The target was a toxin from Gammaproteobacteria, possibly a single domain of it.

Target sequence: MEGDGNDQLIAASFSKFSLLNGNTGNDIIILGGYQNHFKGGNGIDSFLINNNVIDCYIDDISQEDNIVLGDIDWNKLWFERSGYDLKISHIRFPQNTGEQATFEHIGSTTFTDYFNGNQAKIVYRND

Starting minibinder sequence: PSPLSPKDFAILARSALAEKSRPLAAVLNAYVKDDPELFEEVVKQLPEEDREEFREIIKELQQ

Backbone model:
Amino acid sequence: MEGDGNDQLIAASFSKFSLLNGNTGNDIIILGGYQNHFKGGNGIDSFLINNNVIDCYIDDISQEDNIVLGDIDWNKLWFERSGYDLKISHIRFPQNTGEQATFEHIGSTTFTDYFNGNQAKIVYRND
Amino acid sequence: PSPLSPKDFAILARSALAEKSRPLAAVLNAYVKDDPELFEEVVKQLPEEDREEFREIIKELQQ
Repeated sequence: MEGDGNDQLIAASFSKFSLLNGNTGNDIIILGGYQNHFKGGNGIDSFLINNNVIDCYIDDISQEDNIVLGDIDWNKLWFERSGYDLKISHIRFPQNTGEQATFEHIGSTTFTDYFNGNQAKIVYRND
Repeated sequence: PSPLSPKDFAILARSALAEKSRPLAAVLNAYVKDDPELFEEVVKQLPEEDREEFREIIKELQQ
């Protein structure tokens, strides 16, 4: 029964070098951490990019899936291409200008083969 | 990684139009507002039925 259900998979912000798999079902996968690889598995899955993502990879994005831009302001993210992959980058640090007086950090999320027939819908969560 | 081609932008523009996402359109506007040659090339990559809607959304965001 577990494999048939819709799951919510949350990567902690300090997770790293892990593979996280939603398996079967229509899953909500909340991305995060450093050098993590995610798979939605079978079904229609949603990958939520939040401010905690540092450097993550979705290995099996498909056109039925959703890429959800979380609470990241539109003026703090951008798109790039690497081969057939889509790379979505964002400013994760800092939340306030006073706290950023020293530096800024960039997070990135790579969707493997997005431009090779795997053009998932890109949506903005805050509506 | 490299900048998106006009064809790549058109894929994202179609997503923004289909999902009626003003924030995604605003991201795309950041690329084209100071690059009219890129903007026109993206429009050419769009299906004919989407071109006017994309022009309207970008025009509105630049006001």

Every structure here was modeled, and every effect on binding is an estimate that has not been checked by experiment.

The first candidate, Leu4Lys, was predicted to weaken binding severely. In the starting design, Leu4 sat in the binder's N-terminal loop and nestled against the target's Phe79, Glu80, Arg81 and Phe115. With lysine there, the binder could not be placed reliably on the target. The likely problem was the loss of a branched, nonpolar side chain beside aromatic rings, perhaps made worse by bringing a positive charge near Arg81. The starting design remained the parent sequence.

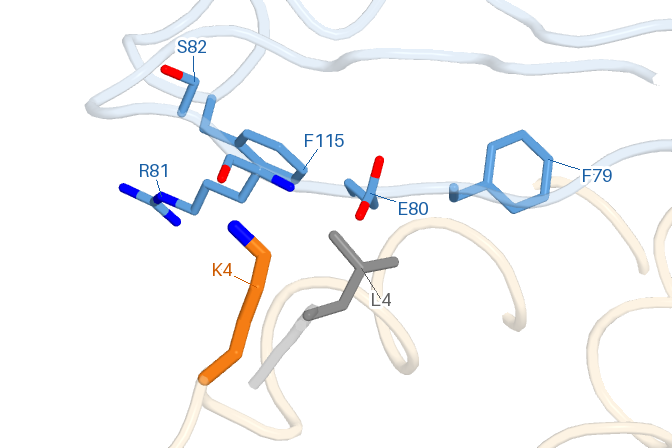
Leu4Lys laid onto the earlier design's pose near the target's Phe79, Glu80, Arg81 and Phe115, with the old side chain in gray, the new one in orange and target residues in blue. In every panel, a dashed line is a polar contact in that particular model; the text goes by what most predictions agree on, which may be fewer bonds.

Ala30Lys was predicted to strengthen binding. Ala30, on the binder's second helix, had made no consistent contact with the target. Lysine reached far enough to lie against the target's Trp74 and hydrogen bond to the backbone of both Trp74 and Leu77, and binder Pro23 also picked up contact with Trp74. Lysine seemed well suited here because its hydrocarbon stem can rest on a ring while its amino group donates to exposed carbonyls. This candidate became the parent sequence.

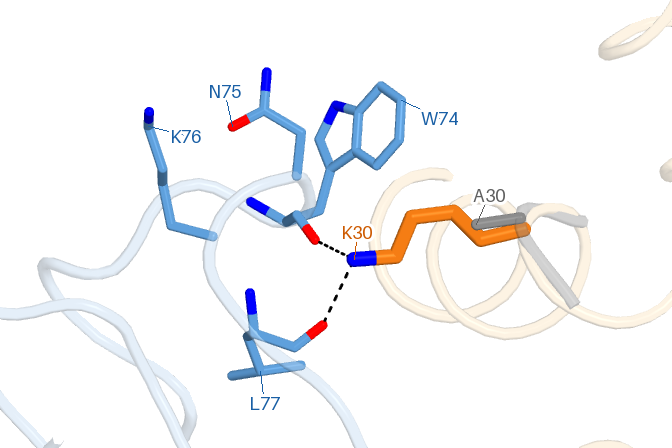
Ala30Lys beside the target's Trp74, Asn75, Lys76 and Leu77.

For Leu4Pro/Leu12Arg/Ser21His/Lys30Ile, the prediction was much weaker binding. No dependable bound arrangement emerged, so only the old contacts could be examined. The candidate removed Leu4 again, put a charge where Leu12 of the first helix had met the target's Phe79 and Tyr114, and gave up the amino group of Lys30. Ser21, in a binder loop, had only grazed the target's Tyr124. Several of these mutations could have done harm, and their effects could not be separated.

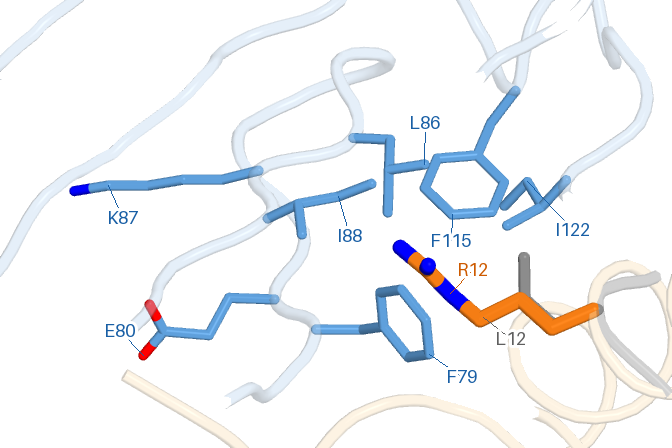
Leu12Arg laid onto the earlier design's pose, with the target's Phe79, Leu86, Ile88, Phe115 and Ile122.

Ile11Ser was predicted to weaken binding. From the binder's first helix, Ile11 had leaned on the target's Phe115 and Gln119, whereas serine only brushed Tyr114 and Gln119. A small hydroxyl side chain probably could not replace the nonpolar surface that isoleucine had offered to Phe115, and Ile11 stayed.

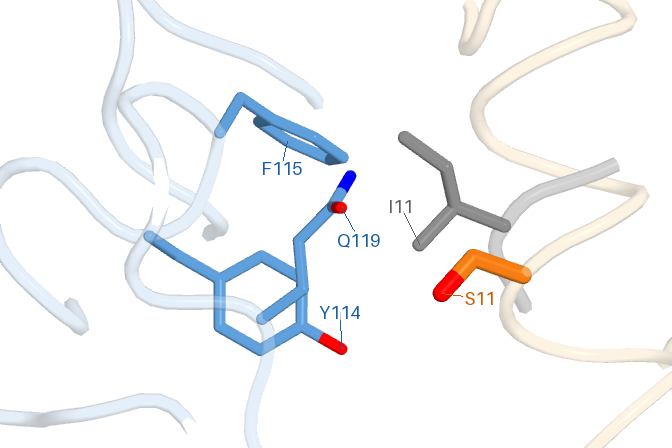
Ile11Ser with the target's Tyr114, Phe115 and Gln119.

Weaker binding was also predicted for Val27Gln. Val27, on the second helix, had fitted against the target's Trp74, Leu77 and Phe79. Glutamine kept the Leu77 and Phe79 contacts but traded the nonpolar contact with Trp74 for a hydrogen bond to its backbone. Meanwhile, binder Lys30 lost both its own bond to that backbone and its contact with Trp74. The new bond therefore appeared to displace an existing one, and a contact gained between binder Glu19 and target Lys121 was not enough to compensate. Valine was retained.

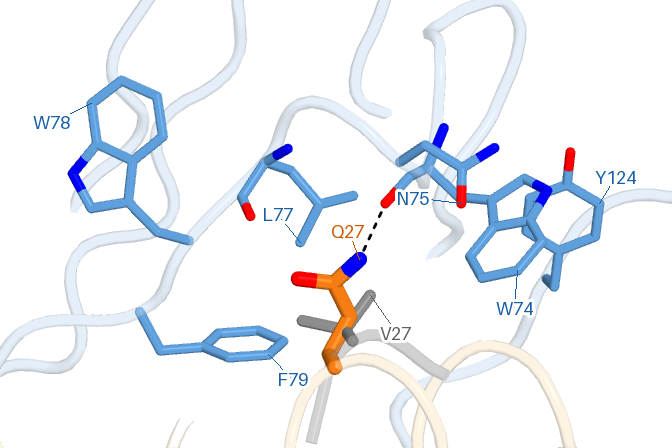
Val27Gln among the target's Trp74, Leu77, Phe79 and Tyr124.

Ser15Asn was predicted to strengthen binding substantially. Ser15, on the first helix, already hydrogen bonded to the backbone of the target's Ile122, which lies in a strand. Asparagine preserved that bond and also made close contact with Ile122. Its slightly longer side chain may have filled the gap better and reached the strand with more favorable geometry, although the visible change was modest for so large an effect. The parent sequence now carried both Asn15 and Lys30.

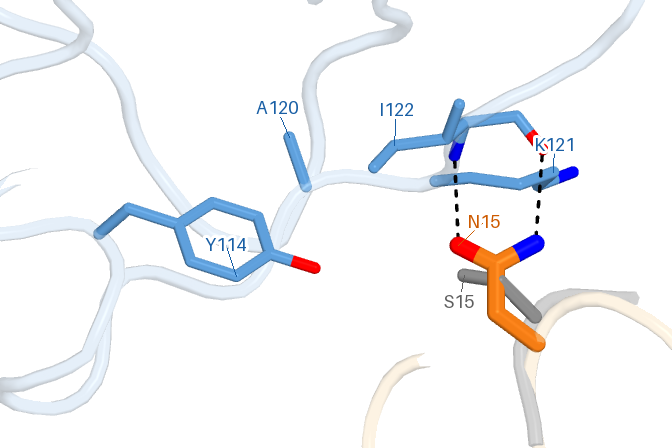
Ser15Asn next to the target's Tyr114, Ala120, Lys121 and Ile122.

Leu4Tyr/Asp8Glu/Glu19Arg/Lys30Pro brought a steep drop in predicted binding, and the modeling did not settle on a trustworthy complex. In the parent sequence, Asp8 of the first helix had touched the target's Phe115 and formed a salt bridge with Arg81, while Glu19 had touched Val123 and paired with Lys121. The candidate lengthened the first acid, reversed the charge of the second and put a larger ring in place of Leu4. Proline at position 30 could not make the lysine's hydrogen bonds and may have distorted the helix as well. No single mutation could be blamed.

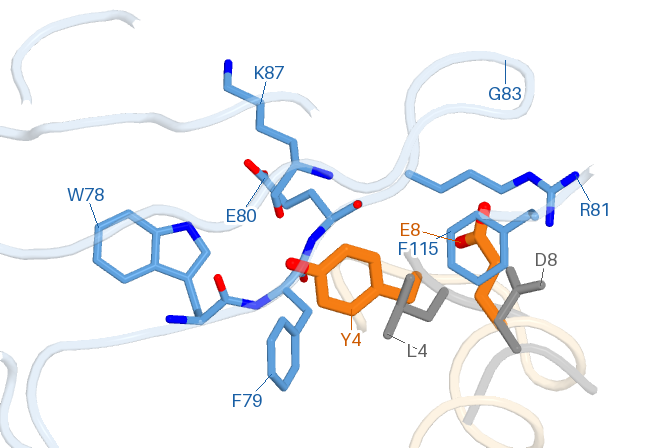
Leu4Tyr and Asp8Glu laid onto the earlier design's pose, near the target's Phe79, Glu80, Arg81 and Phe115.

Ser2Met left predicted binding essentially unchanged. Ser2, in the N-terminal loop, had bonded to the backbone of the target's Arg81 through both its main chain and its hydroxyl. Methionine lost the hydroxyl bond but kept the main-chain one, which suggested that the backbone did most of the work at this position. With nothing gained, the parent sequence kept serine.

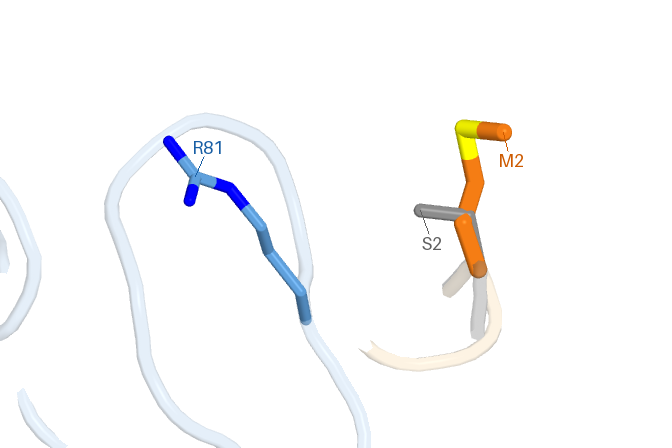
Ser2Met beside the target's Arg81.

Pro6Ala/Glu19Val/Pro23Arg/Tyr31Ala was predicted to strengthen binding. Pro23, early in the second helix, had touched the target's Trp74 and Tyr124. Arginine maintained those contacts and added a hydrogen bond to the backbone of Arg125 and a salt bridge with Asp127, both in a target loop. Val19 still lay against the target's Lys121 and Val123, though the salt bridge to Lys121 was gone. Ala31 gave up the tyrosine's hydrogen bond to the backbone of target Phe79, and position 6 had no lasting target contact before or after. Elsewhere, binder Leu12 gained contact with Tyr114, and Lys30 added a bond to the backbone of the target's Asn75.

Arg23 was a plausible contributor, since its long stem and charged tip matched a site with aromatic rings next to an acid, but it was never tried alone. The result did show that the Glu19 salt bridge and the Tyr31 hydrogen bond could be spared in this combination. All four mutations passed into the parent sequence.

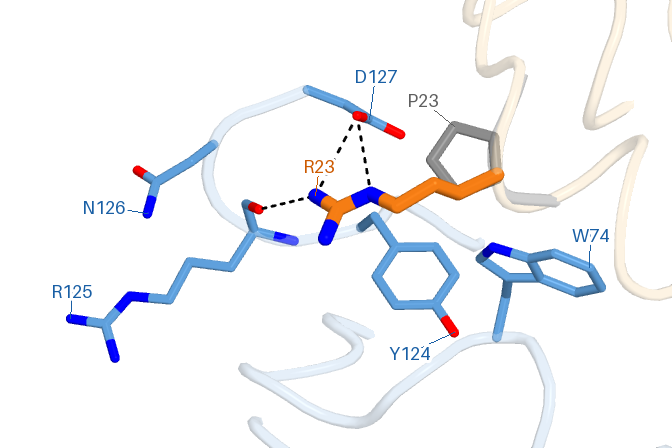
Pro23Arg with the target's Trp74, Tyr124, Arg125 and Asp127.

With Leu24Phe, binding was predicted to weaken. Leu24, on the second helix, had rested against the target's Phe79 and Ile122, and phenylalanine reached the same residues. However, binder Arg23 lost contact with Trp74, and Lys30 no longer lay closely against Trp74 and Asn75. The larger, stiffer ring may have nudged the helix out of position without finding any new partner.

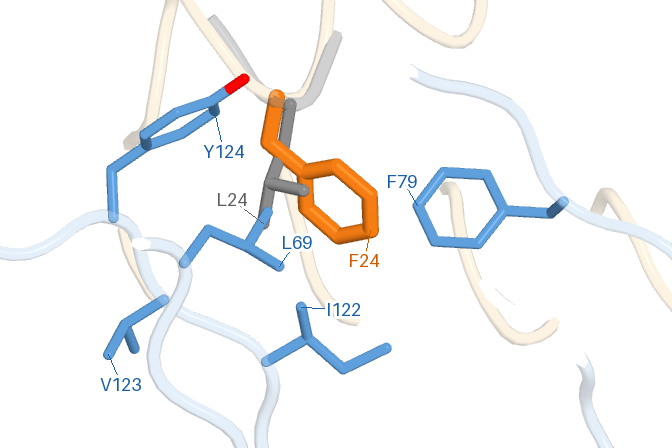
Leu24Phe facing the target's Leu69, Phe79, Ile122 and Tyr124.

Leu24Tyr was predicted to weaken binding sharply. Tyrosine also met the target's Phe79 and Ile122, while binder Ile11 lost contact with Phe115 and Ser21 gained contact with Asp127. Those shifts hardly explained the size of the loss. One reading was that both aromatic rings were too bulky for this space, and that tyrosine paid an extra price for bringing a hydroxyl into nonpolar surroundings. Leucine stayed at position 24.

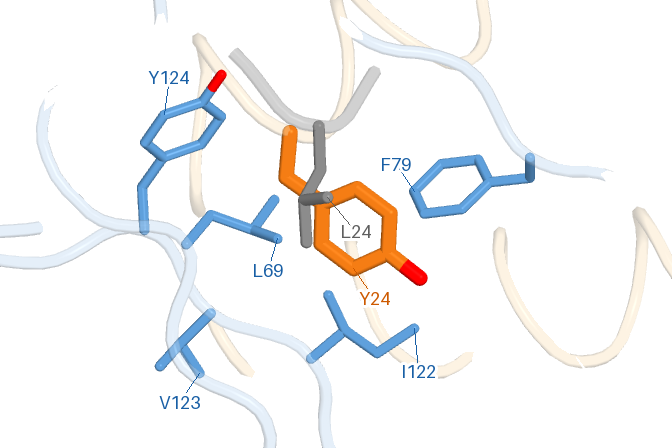
Leu24Tyr in the vicinity of the target's Leu69, Phe79, Ile122 and Tyr124.

Far weaker binding was predicted for Ser2Gln/Asp8Thr/Val19Leu/Leu24Met, which yielded no credible docked structure. Threonine could not reproduce the salt bridge from Asp8 to the target's Arg81. Leucine added bulk where Val19 had met Lys121 and Val123, and methionine put a more flexible chain against Phe79 and Ile122. Position 2 had already tolerated methionine, making it a less obvious suspect, but the cause remained unresolved.

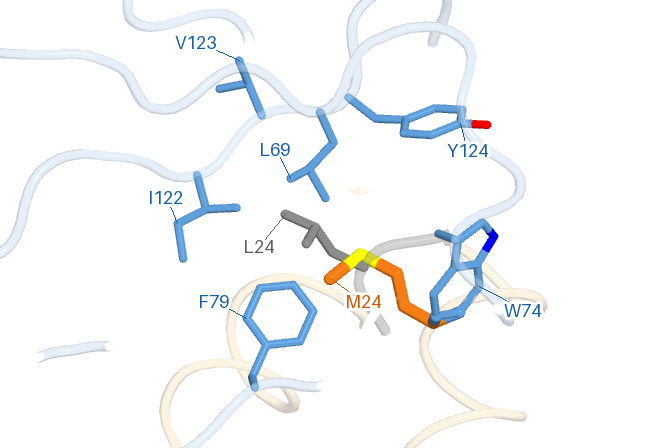
Leu24Met with the target's Leu69, Trp74, Phe79, Ile122 and Tyr124.

Ser2Met/Lys30Arg/Glu49Lys/Asp50Tyr was predicted to weaken binding. Arg30 still lay against the target's Trp74 and Asn75 and made a hydrogen bond to Asn75, but the lysine's bonds to the backbone of Trp74, Asn75 and Leu77 disappeared. Met2 kept its main-chain bond to Arg81, and positions 49 and 50, on the binder's fourth helix, stayed clear of the target. Binder Leu12 and Leu61 gained contacts with Leu86 and Trp74, respectively, while Ile11 lost Phe115 and Arg23 lost its bond to Arg125.

Arginine's flat guanidinium group may have fitted the cluster of carbonyls less well than lysine's compact amino group. Indirect effects from the fourth helix could not be excluded, though, and the parent sequence was left as it was.

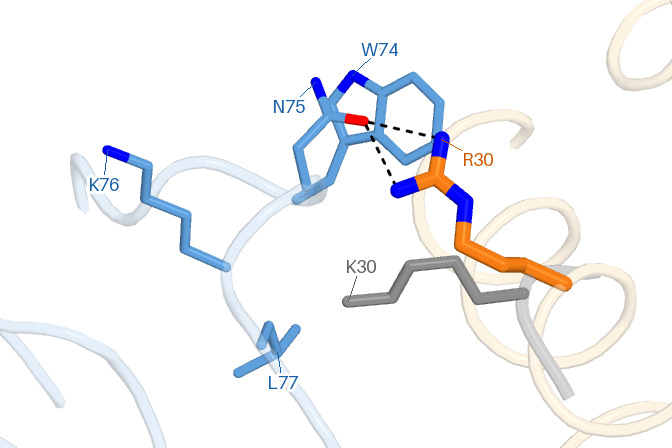
Lys30Arg alongside the target's Trp74, Asn75, Lys76 and Leu77.

Leu28Tyr caused a large loss of predicted binding. Leu28, on the second helix, had touched the target's Phe79, and so did the tyrosine, leaving the contacts with no explanation to offer. A bulky ring with a polar tip may simply have been hard to accommodate there, either against the target or within the binder's own fold.

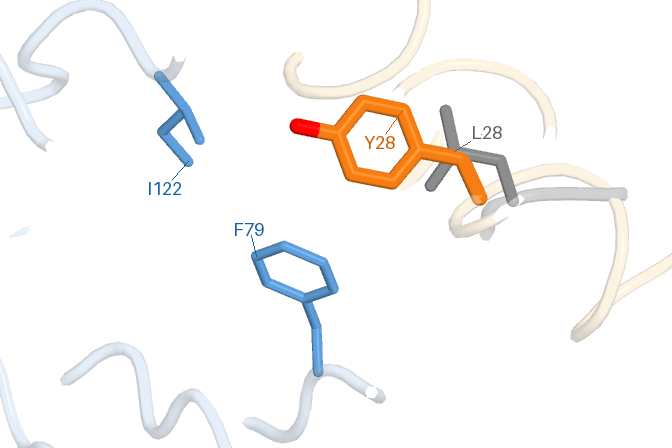
Leu28Tyr near the target's Phe79 and Ile122.

Leu4Asn was predicted to weaken binding drastically. As with lysine, the binder no longer had a well-defined position on the target. Asparagine is uncharged and not far from leucine in size, so repulsion from Arg81 could not account for both results. The simpler inference was that the site formed by the target's Phe79, Glu80, Arg81 and Phe115 needed a well-fitting nonpolar side chain.

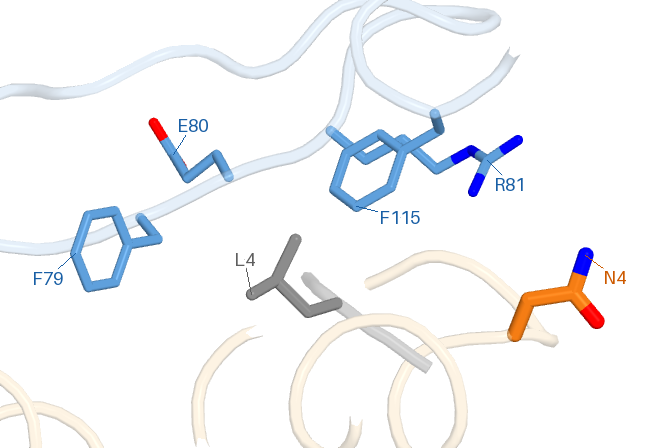
Leu4Asn laid onto the earlier design's pose, with the target's Phe79, Glu80, Arg81 and Phe115.

Asn15Gln/Arg22Trp/Ala26His/Val27Leu was predicted to weaken binding greatly. Gln15 kept the hydrogen bond to the backbone of the target's Ile122 and added bonds to Tyr114 and the Ala120 backbone, but it no longer fitted closely against Ile122. On the second helix, Trp22 only skimmed the target's Asp127, as arginine had, and His26 touched Trp74, as alanine had. Leu27 kept Leu77 and Phe79 but lost Trp74. Binder Val19 also lost Val123, Arg23 lost its bond to Arg125, and Leu28 lost Phe79. Together, the larger side chains may have propped the helices away from the surface, a cost that the extra hydrogen bonds did not offset. None of these mutations was kept.

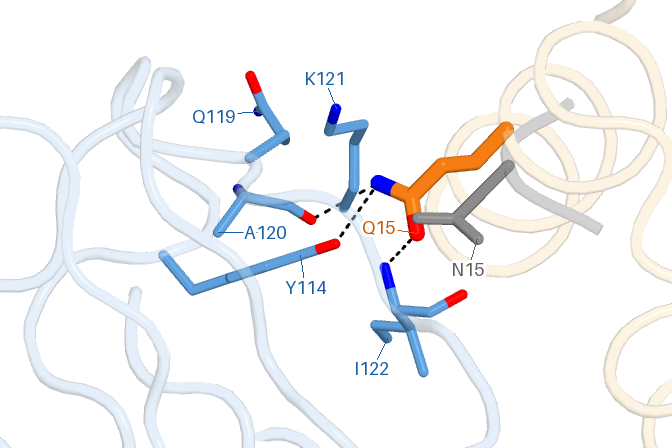
Asn15Gln with the target's Tyr114, Gln119, Ala120, Lys121 and Ile122.

The best design overall was the parent sequence carrying Pro6Ala/Ser15Asn/Glu19Val/Pro23Arg/Ala30Lys/Tyr31Ala. It was predicted to bind much more strongly than the starting design, and its interface was modeled with confidence.

Final sequence: PSPLSAKDFAILARNALAVKSRRLAAVLNKAVKDDPELFEEVVKQLPEEDREEFREIIKELQQ

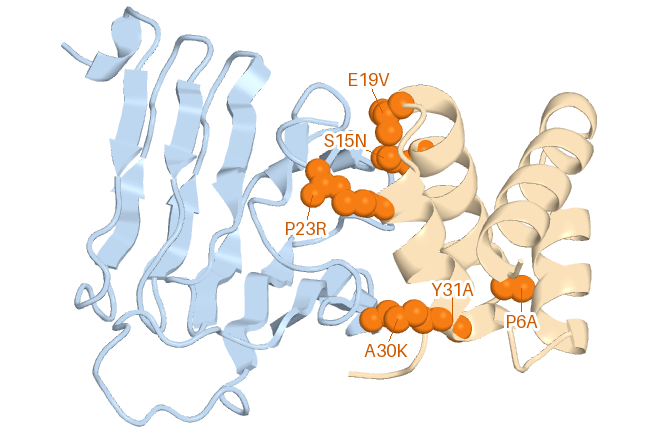
The whole final complex, with the target in pale blue, the binder in pale orange and the side chains that differ from the start as orange spheres.

Overall, the predictions favored snug aliphatic side chains over the target's nonpolar surface. Binder Leu4 and Ile11 covered the region around Phe115, and Leu4, Leu12, Leu24, Val27 and Leu28 gathered around Phe79. Polar replacements at positions 4, 11 and 27 and aromatic ones at 24 and 28 were all predicted to weaken binding, making them the clearest changes to avoid.

Around that core, the predictions favored polar side chains of the right length to reach the target's backbone, above all Asn15 at Ile122 and Lys30 at Trp74, Asn75 and Leu77. The best design also paired Arg23 with the target's Asp127 and Asp8 with Arg81, although neither was tested in isolation, and position 2 appeared to rely mainly on its main chain. Added hydrogen bonds were favored when the surrounding fit survived, and disfavored when they came at the expense of existing contacts.